The starting design is an antibody Fv modelled against a histidine kinase/HSP90-like ATPase domain-containing protein from Eubacteriales. It lies across the target's sheet, with the light chain reaching a neighbouring helix.

Target sequence: MNRMSLTVPASDEWGLVVRTSLGAVGVMANLSLDVIDDLRSAVEEAFDLVTHQERLVEKVTLSCKIEDGLIHIILEAQRAPDAQACDLMDPEVAQLIIGTLVTEVKLEGDQCGIYTVKMSLPTGA

Starting design: VH: QVQLQESGPGLVQPSQSLSITCTVSGFSLTDVFIHWVRQSPGKGLEWLGVIYLAGSSAYNAAFISRLSISKDNSKSQVFFKMNSLQTNDTAIYFCVRETDDTDALDYWGQGTLVTVSA VL: DVLMTQTPLSLPVSLGDQASISCRSSQTLQDLSGWIDLEWYLQKPGQSPKLLIYKISKRASGVPDRFSGSGSGTDFTLKISRVEAADLGVYYCFQGLFRPHTFGGGTKLEIK

In silico complex, binder last:
């Protein structure tokens, strides 16, 4: 089973490491350069989405699996344990941007923001 | 062989806390989400929360003030803790697996009955 | 919360009959990105629920082809073309798209 996992601090500079790592995964999956660019843009948007919520985010974990002709990508925010009440958010507007860049995307969130993004797309193999 | 097994206290008094341990085998907790669902005569099946690959958790808003879910990947165990139980929390509690093969609740534990009574 | 309304609540059948179970959601079960998350579960007496259908119409591993799921928007249907004794129990629909995730109230498939 080929699953890669990478956990980084939740800051903009570490978002670069996440995007770069995913670029390498795209090469391994035989994606075209245009598709790799779209994937990196989708992950950048996902990283910004999960790190700019109302709860403090300490870390972000990228998980990637290549199986049966698909790449499965999960970006998970690890939020600080302090559970505070948040104002109601509407996460549905954010879903549209990422959905134009990948085949399937699912956002998981609550009233504080989006904390998990699942994405998938076909490999070139 | 995929298995999930809940182990809980059976009987709990009102206002006390509930702790349930889900022990899994046949897969790694780093590869799956684990959901918690309960079943009661009055409310049927209720989704309670989920723990993700890296250990972050999300909860049904009705339970968020009194519920926590955590795990230990090295022990293949998921921990469910709920405070301030009342009699209407009497239910069968399940831990349930989700994988990206289906994006659905593909394997359920046997369930553990928790009765809340004075 | 998204309400999941199942009809009928009880469905008495003879073995070999066709059975049809309806599930209606209080809002569309497709998000803005196009993700769909409607599932069917069977709970046999004394057992835990088991996955039958995911993403509206895809059969889980080991589920016979006499089970089929269909629907869109807010209206979904599970059909069993020839009911067998092993199919008896309570069927639940489920949406995993919106938080909290919610189940239907159940439909009991039982012998006339």
């Amino acid at each position: 089973m080929n699953r890669m996992s990478l956990t980084v601090p939740a800051s903009d500079e570490w978002g670069l490491v996440v995007r770069t790592s995913l670029g390498a995964v795209g090469v391994m999956a035989n994606l075209s350069l245009d598709v790799i660019d779209d994937l990196r843009s989708a992950v950048e948007e996902a990283f910004d989405l999960v790190t700019h919520q109302e709860r403090l985010v300490e870390k972000v974990t990228l998980s990637c699996k290549i199986e049966d002709g698909l790449i499965h990508i999960i970006l998970e925010a690890q939020r600080a344990p302090d559970a505070q009440a948040c104002d109601l958010m509407d996460p549905e507007v954010a879903q549209l941007i990422i959905g134009t860049l990948v085949t399937e995307v699912k956002l998981e969130g609550d009233q504080c923001g989006i904390y998990t993004v699942k994405m998938s797309l076909p490999t070139g193999a | 062989q995929v298995q999930l097994q809940e182990s809980g206290p059976g009987l709990v008094q009102p206002s006390q806390s509930l702790s349930i341990t889900c022990t899994v085998s046949g897969f790694s907790l780093t590869d799956v989400f684990i959901h918690w669902v309960r079943q009661s005569p009055g409310k049927g099946l209720e989704w309670l929360g989920v723990i993700y690959l890296a250990g972050s958790s999300a909860y049904n808003a009705a339970f968020i003030s009194r519920l926590s879910i955590s795990k230990d990947n090295s022990k293949s165990q998921v921990f469910f803790k709920m405070n301030s139980l009342q009699t209407n929390d009497t239910a069968i509690y399940f831990c349930v697996r989700e994988t990206d093969d289906t994006d659905a609740l593909d394997y359920w534990g046997q369930g553990t009955l928790v009765t809340v009574s004075a | 919360d998204v309400l999941m309304t199942q009809t009928p609540l009880s469905l008495p059948v003879s073995l070999g009959d066709q059975a049809s179970i309806s599930c209606r959601s209080s809002q569309t079960l497709q998000d803005l990105s196009g993700w769909i998350d409607l599932e069917w579960y069977l709970q046999k007496p004394g057992q835990s629920p088991k996955l039958l259908i995911y993403k509206i119409s895809k059969r889980a591993s080991g589920v016979p082809d006499r089970f089929s799921g269909s629907g869109s928007g807010t209206d979904f249907t599970l059909k069993i073309s020839r009911v067998e004794a092993a199919d008896l129990g309570v069927y639940y629909c489920f949406q995993g798209l919106f938080r909290p995730h919610t189940f239907g109230g159940g439909t009991k498939l039982e012998i006339k």

Numbering is sequential along each chain, not by an antibody scheme. All structures, gains and losses here are computational estimates, not measurements.

Heavy-chain F33 and L53 cover target I74, while CDR-H2 hydrogen-bonds to target E76. Heavy-chain D31, E98, D100 and D103 pair with the target's basic R3, K65 and K118. Light-chain W35 lies over target E104, V105 and K106. This design is the initial running best, and each variant builds on whichever design holds that place.

Heavy-chain A54→H with light-chain L32→M, S33→T and W35→E is predicted to reduce affinity sharply. No reliable pose emerges, so only the old contacts offer clues. Swapping tryptophan for glutamate removes a broad ring and puts negative charge near target E104, one plausible cause among several.

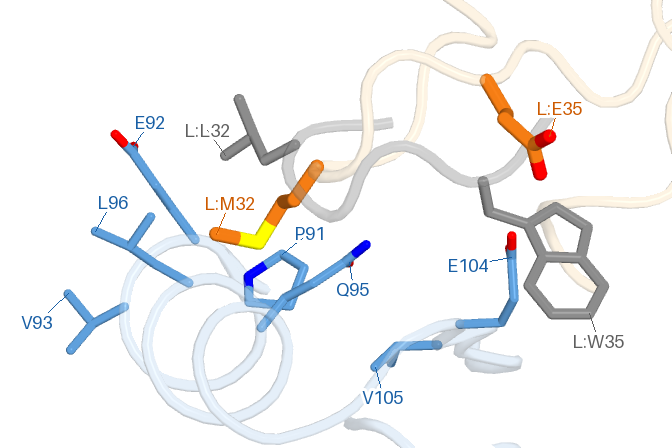
Light-chain L32→M and W35→E near target E92, Q95, E104 and V105, with old side chains gray, new ones orange and target residues blue. Throughout, dashed lines are the polar contacts of just the one model drawn; the discussion ignores those that don't recur across predictions.

Light-chain D31→G, L32→R and W35→F make the modelled binder much less sticky. The originals rest against target Q95, E92 and the 104–106 strand, respectively. Phenylalanine stays aromatic but offers less surface, although the uncertain docking prevents assigning blame.

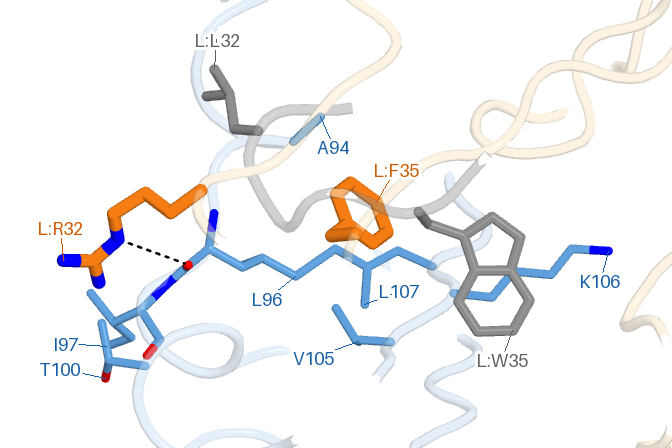
Light-chain W35→F and L32→R with target L96, I97, V105 and K106.

Between the running best and heavy-chain T99→S plus light-chain F98→L, the prediction strongly favors the running best. Neither original residue consistently touches the target, so contacts don't explain why the pose becomes unreliable. They may support the CDR3 loops.

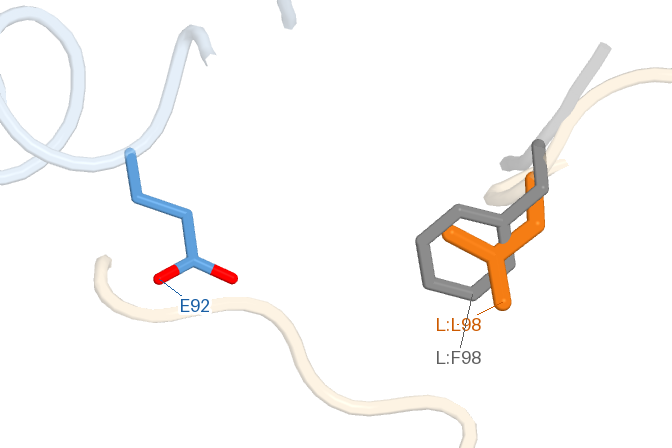
Light-chain F98→L with target E92.

For heavy-chain F33→Y, L53→F and D100→S, the predicted call is much weaker binding. The complex is unresolved, but serine cannot keep the aspartate's salt bridges to target R3 and K65. The other mutations add bulk over target I74.

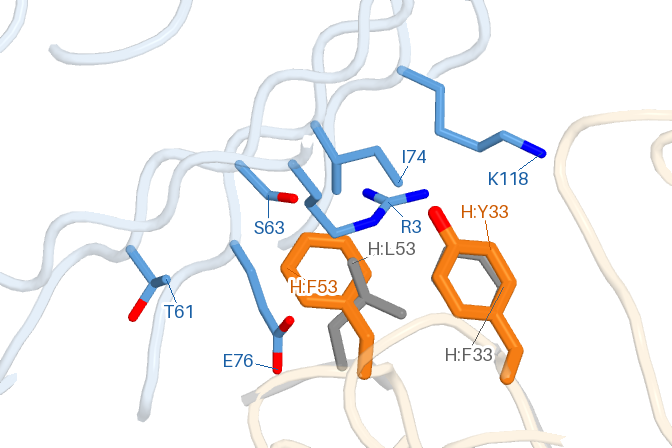
Heavy-chain L53→F and F33→Y, overlaid on the earlier pose, near target I74, E76 and K118.

From what the model says, heavy-chain A54→H and A58→V with light-chain L32→Y likely diminish binding greatly. Again the Fv has no dependable placement. The alanines sit against target T61 and Y115, and enlarging the first might disturb its backbone hydrogen bond to target E76.

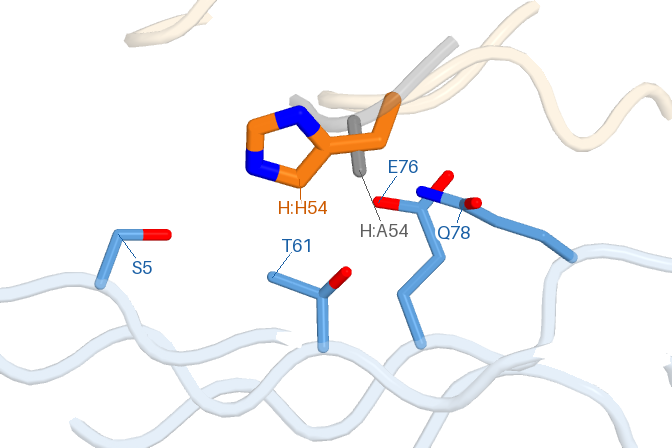
Heavy-chain A54→H beside target T61, E76 and Q78.

Heavy-chain A54→V and D103→G with light-chain G96→L bring a large predicted drop in affinity. No convincing pose remains. The acid that pairs with target K118 is gone, and branched side chains arrive where the binder's backbone bonds to target E76 and K106, perhaps crowding those close approaches.

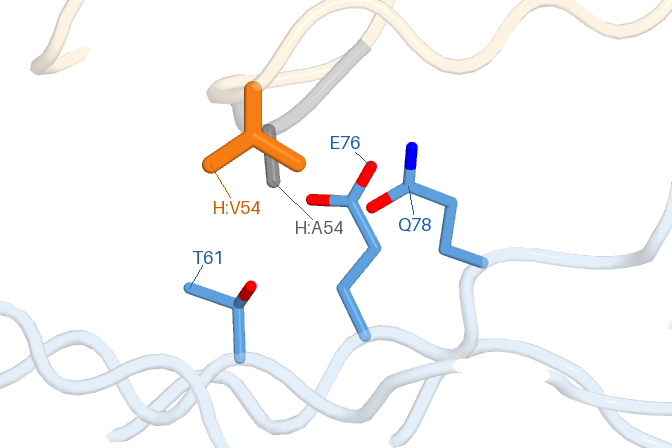
Heavy-chain A54→V beside target T61, E76 and Q78.

Light-chain L29→V, D31→N and H101→Y render the binder stickier in the model. Where aspartate rested against target Q95, asparagine hydrogen-bonds to the backbone of target V105, and its amide can donate a hydrogen as a carboxylate cannot. The tyrosine adds a hydrogen bond to target E108, where histidine had no lasting contact. Position 29 stays off the interface. The new bonds plausibly explain the gain, and all three mutations enter the running best.

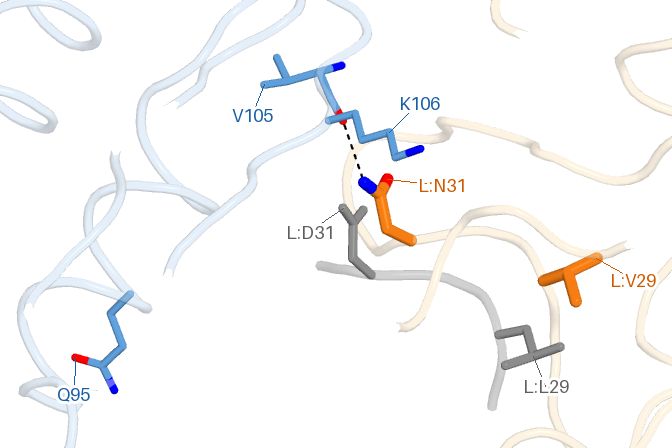
Light-chain D31→N and L29→V with target Q95, V105 and K106.

Set against that design, heavy-chain D100→E plus light-chain L32→F is the better predicted binder. Glutamate keeps the salt bridge to target R3 and the contact with H72, gives up K65, and reaches I74. Phenylalanine settles against target Q95, whereas leucine had lost steady contact. Added packing may outweigh the lost bridge. Both mutations carry forward.

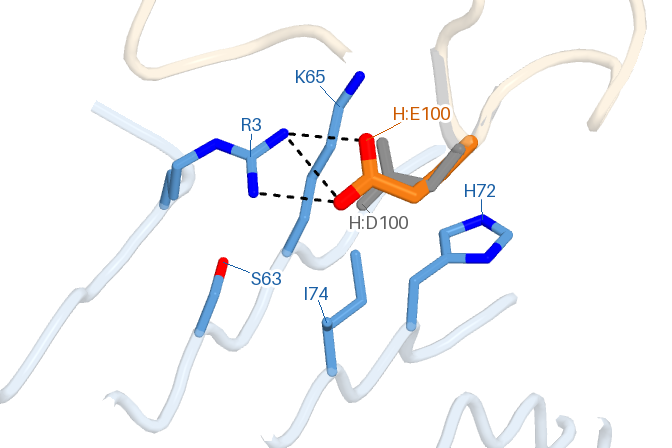
Heavy-chain D100→E among target R3, K65, H72 and I74.

Heavy-chain L53→F, G55→L and D103→E with light-chain D37→E get a predicted call of greatly reduced binding. The model cannot place this Fv reliably. Bulk enters the turn that grips target E76, and the acids paired with target K118 and K106 both lengthen. Keeping the charges is not enough here.

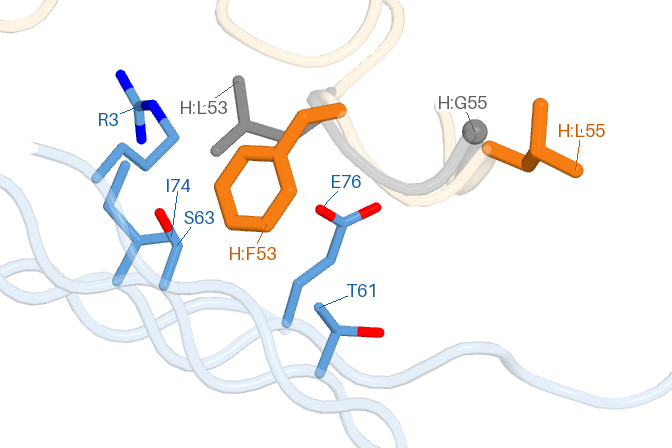
Heavy-chain L53→F and G55→L, overlaid on the earlier pose, near target T61, I74 and E76.

The model suggests that heavy-chain D103→T with light-chain N31→R weakens binding severely. Threonine cannot form the salt bridge to target K118, and a long cation replaces the compact amide bonded to target V105. With the pose in doubt, either could be responsible.

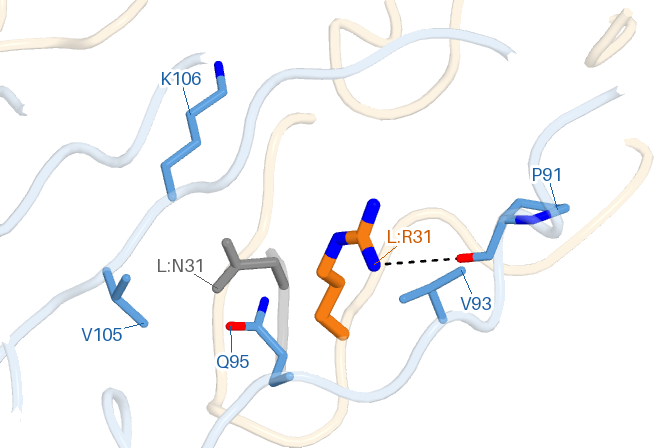
Light-chain N31→R near target Q95, V105 and K106.

Heavy-chain Y52→R and E100→Y with light-chain W35→F and R99→N are predicted to lower affinity. The pose shifts. The new arginine adds hydrogen bonds to target A77 and T116, and the asparagine bonds backbone to backbone with target G109. However, the mutated positions lose their salt bridges to target R3 and E108, and phenylalanine covers only target K106, where tryptophan spanned E104 to K106 and K118. Those losses seem to dominate.

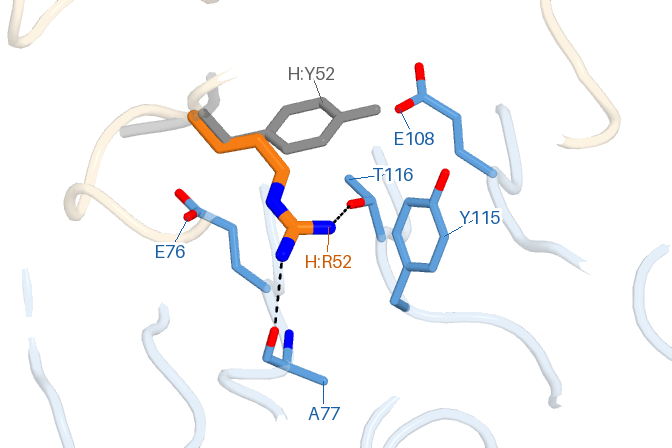
Heavy-chain Y52→R with target E76, A77, Y115 and T116.

Heavy-chain F33→Y and A58→S leave the modelled binder less sticky. Tyrosine retains the contacts with target I74 and K118, and serine even adds a hydrogen bond to target Y115. The contacts don't explain the decline, though burying hydroxyls can cost more than their bonds repay.

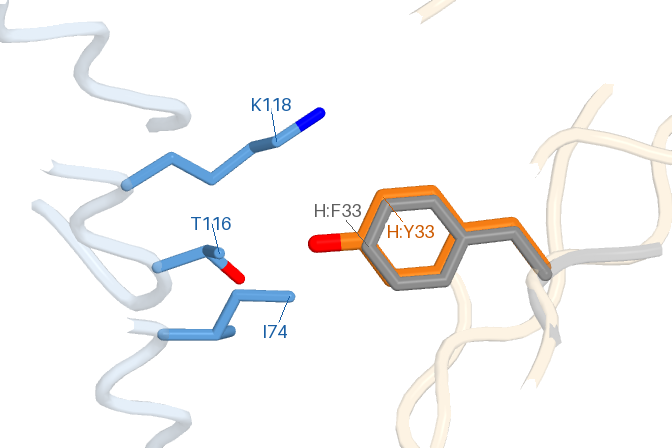
Heavy-chain F33→Y against target I74, T116 and K118.

Compared with heavy-chain L53→H plus light-chain S33→K, the running best is predicted to bind far better. Histidine only grazes the target, losing leucine's packing on I74 and its backbone bond to E76. Lysine trades serine's bond to target V105 for contacts with G99, V102 and T103. The salt bridge from light-chain R99 to target E108 also disappears. The original side chains appear to fit these strands better.

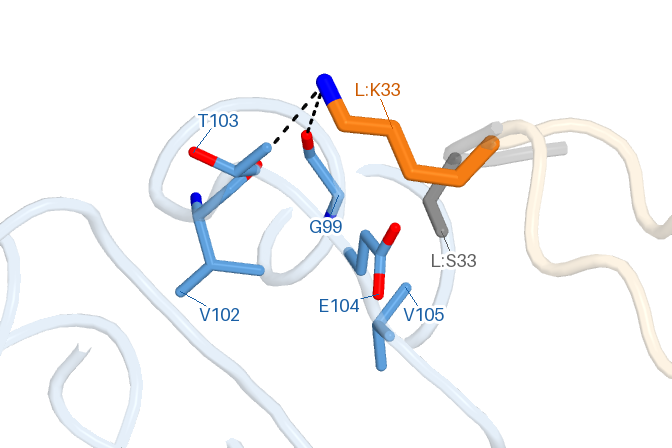
Light-chain S33→K near target G99, V102, T103 and V105.

For heavy-chain E100→D with light-chain F32→S, L38→F and R99→S, the predicted call is enhanced binding. The restored aspartate again bridges both target R3 and K65. The serines make only glancing contact, giving up packing on target Q95 and bonds to E108 and Y115, and position 38 remains off the interface. Meanwhile, heavy-chain Y52 and A58 gain contacts with target G109, perhaps because removing the arginine makes room. This variant becomes the running best.

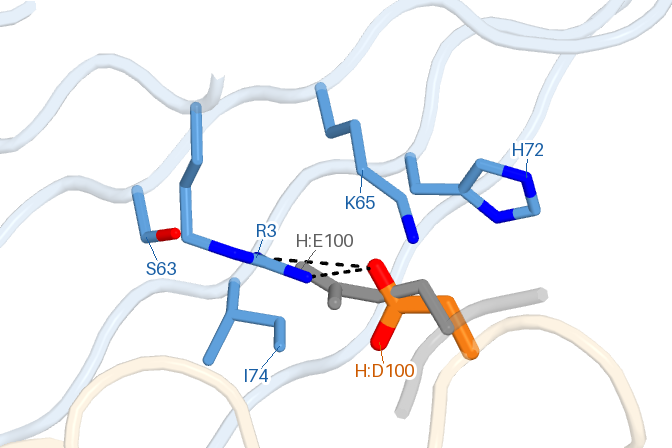
Heavy-chain E100→D among target R3, K65, H72 and I74.

Going by the model, heavy-chain A58→Y with light-chain W35→N likely cuts binding heavily. Tyrosine reaches target A77 and R79 but loses alanine's contacts with G109 and D110, and heavy-chain A54 loses its bond to target Q78. Asparagine keeps only target K106 from the tryptophan's wide footprint. Both sides of the interface appear to fit less well.

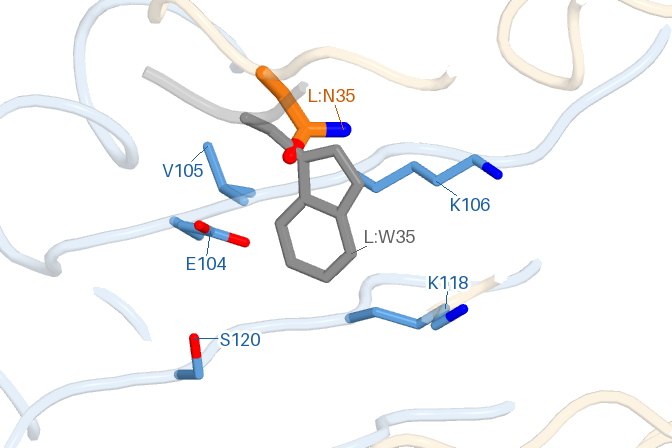
Light-chain W35→N with target E104, V105, K106 and K118.

Heavy-chain G55→P with light-chain S33→G reduces predicted affinity. Proline has no backbone NH, which fits the loss of glycine's hydrogen bond to target E76. The light-chain glycine still bonds to target V105 through its backbone, but loses serine's bond to Q95 and contact with E104.

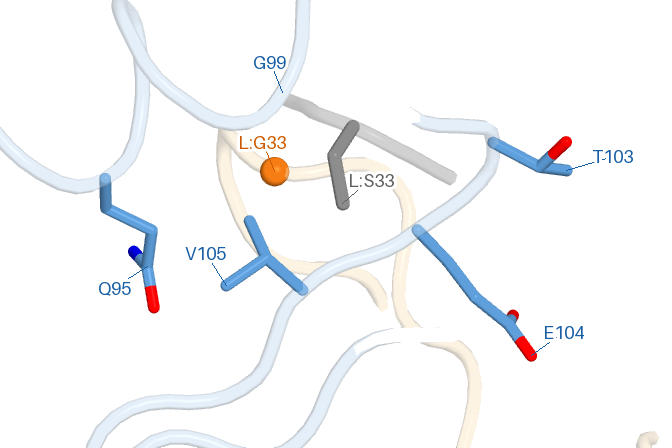
Light-chain S33→G near target Q95, E104 and V105.

The overall best carries light-chain L29→V, D31→N, L32→S, L38→F, R99→S and H101→Y, with the heavy chain back at its starting sequence. It has a confidently modelled interface and is predicted to bind far better than the start.

Final design: VH: QVQLQESGPGLVQPSQSLSITCTVSGFSLTDVFIHWVRQSPGKGLEWLGVIYLAGSSAYNAAFISRLSISKDNSKSQVFFKMNSLQTNDTAIYFCVRETDDTDALDYWGQGTLVTVSA VL: DVLMTQTPLSLPVSLGDQASISCRSSQTVQNSSGWIDFEWYLQKPGQSPKLLIYKISKRASGVPDRFSGSGSGTDFTLKISRVEAADLGVYYCFQGLFSPYTFGGGTKLEIK

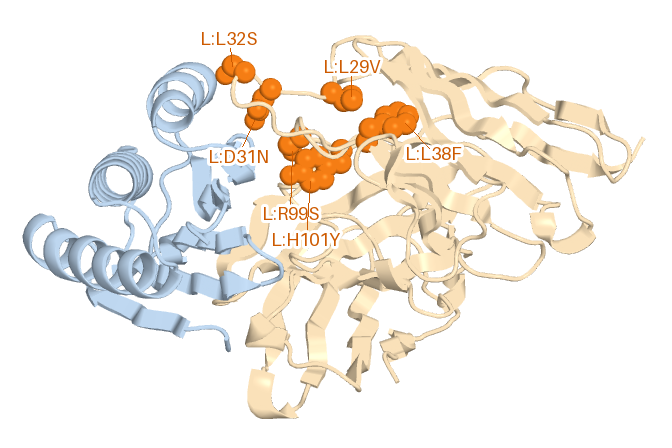
The final complex, with the target pale blue, the binder pale orange and side chains that differ from the start as orange spheres.

Because the mutations always come in groups, what this target wants has to be inferred position by position. On the heavy chain, the predictions favor acids at 31, 98, 100 and 103 facing target R3, K65 and K118, with either aspartate or glutamate tolerated at 100. They favor nonpolar F33 and L53 over target I74, Y52 against target E76 and Y115, and small residues at 54, 55, 56 and 58 that let CDR-H2 lie close to the sheet.

On the light chain, they favor W35 across the target's 104–106 strand, D37 and G96 at target K106, compact polar N31 and S33 bonding to target V105 and Q95, and Y101 reaching target E108. Positions 32 and 99 can be small. The predictions argue against crowding CDR-H2, shrinking the tryptophan, neutralizing heavy-chain D100 or D103, and placing long cations at light-chain 31 or 33.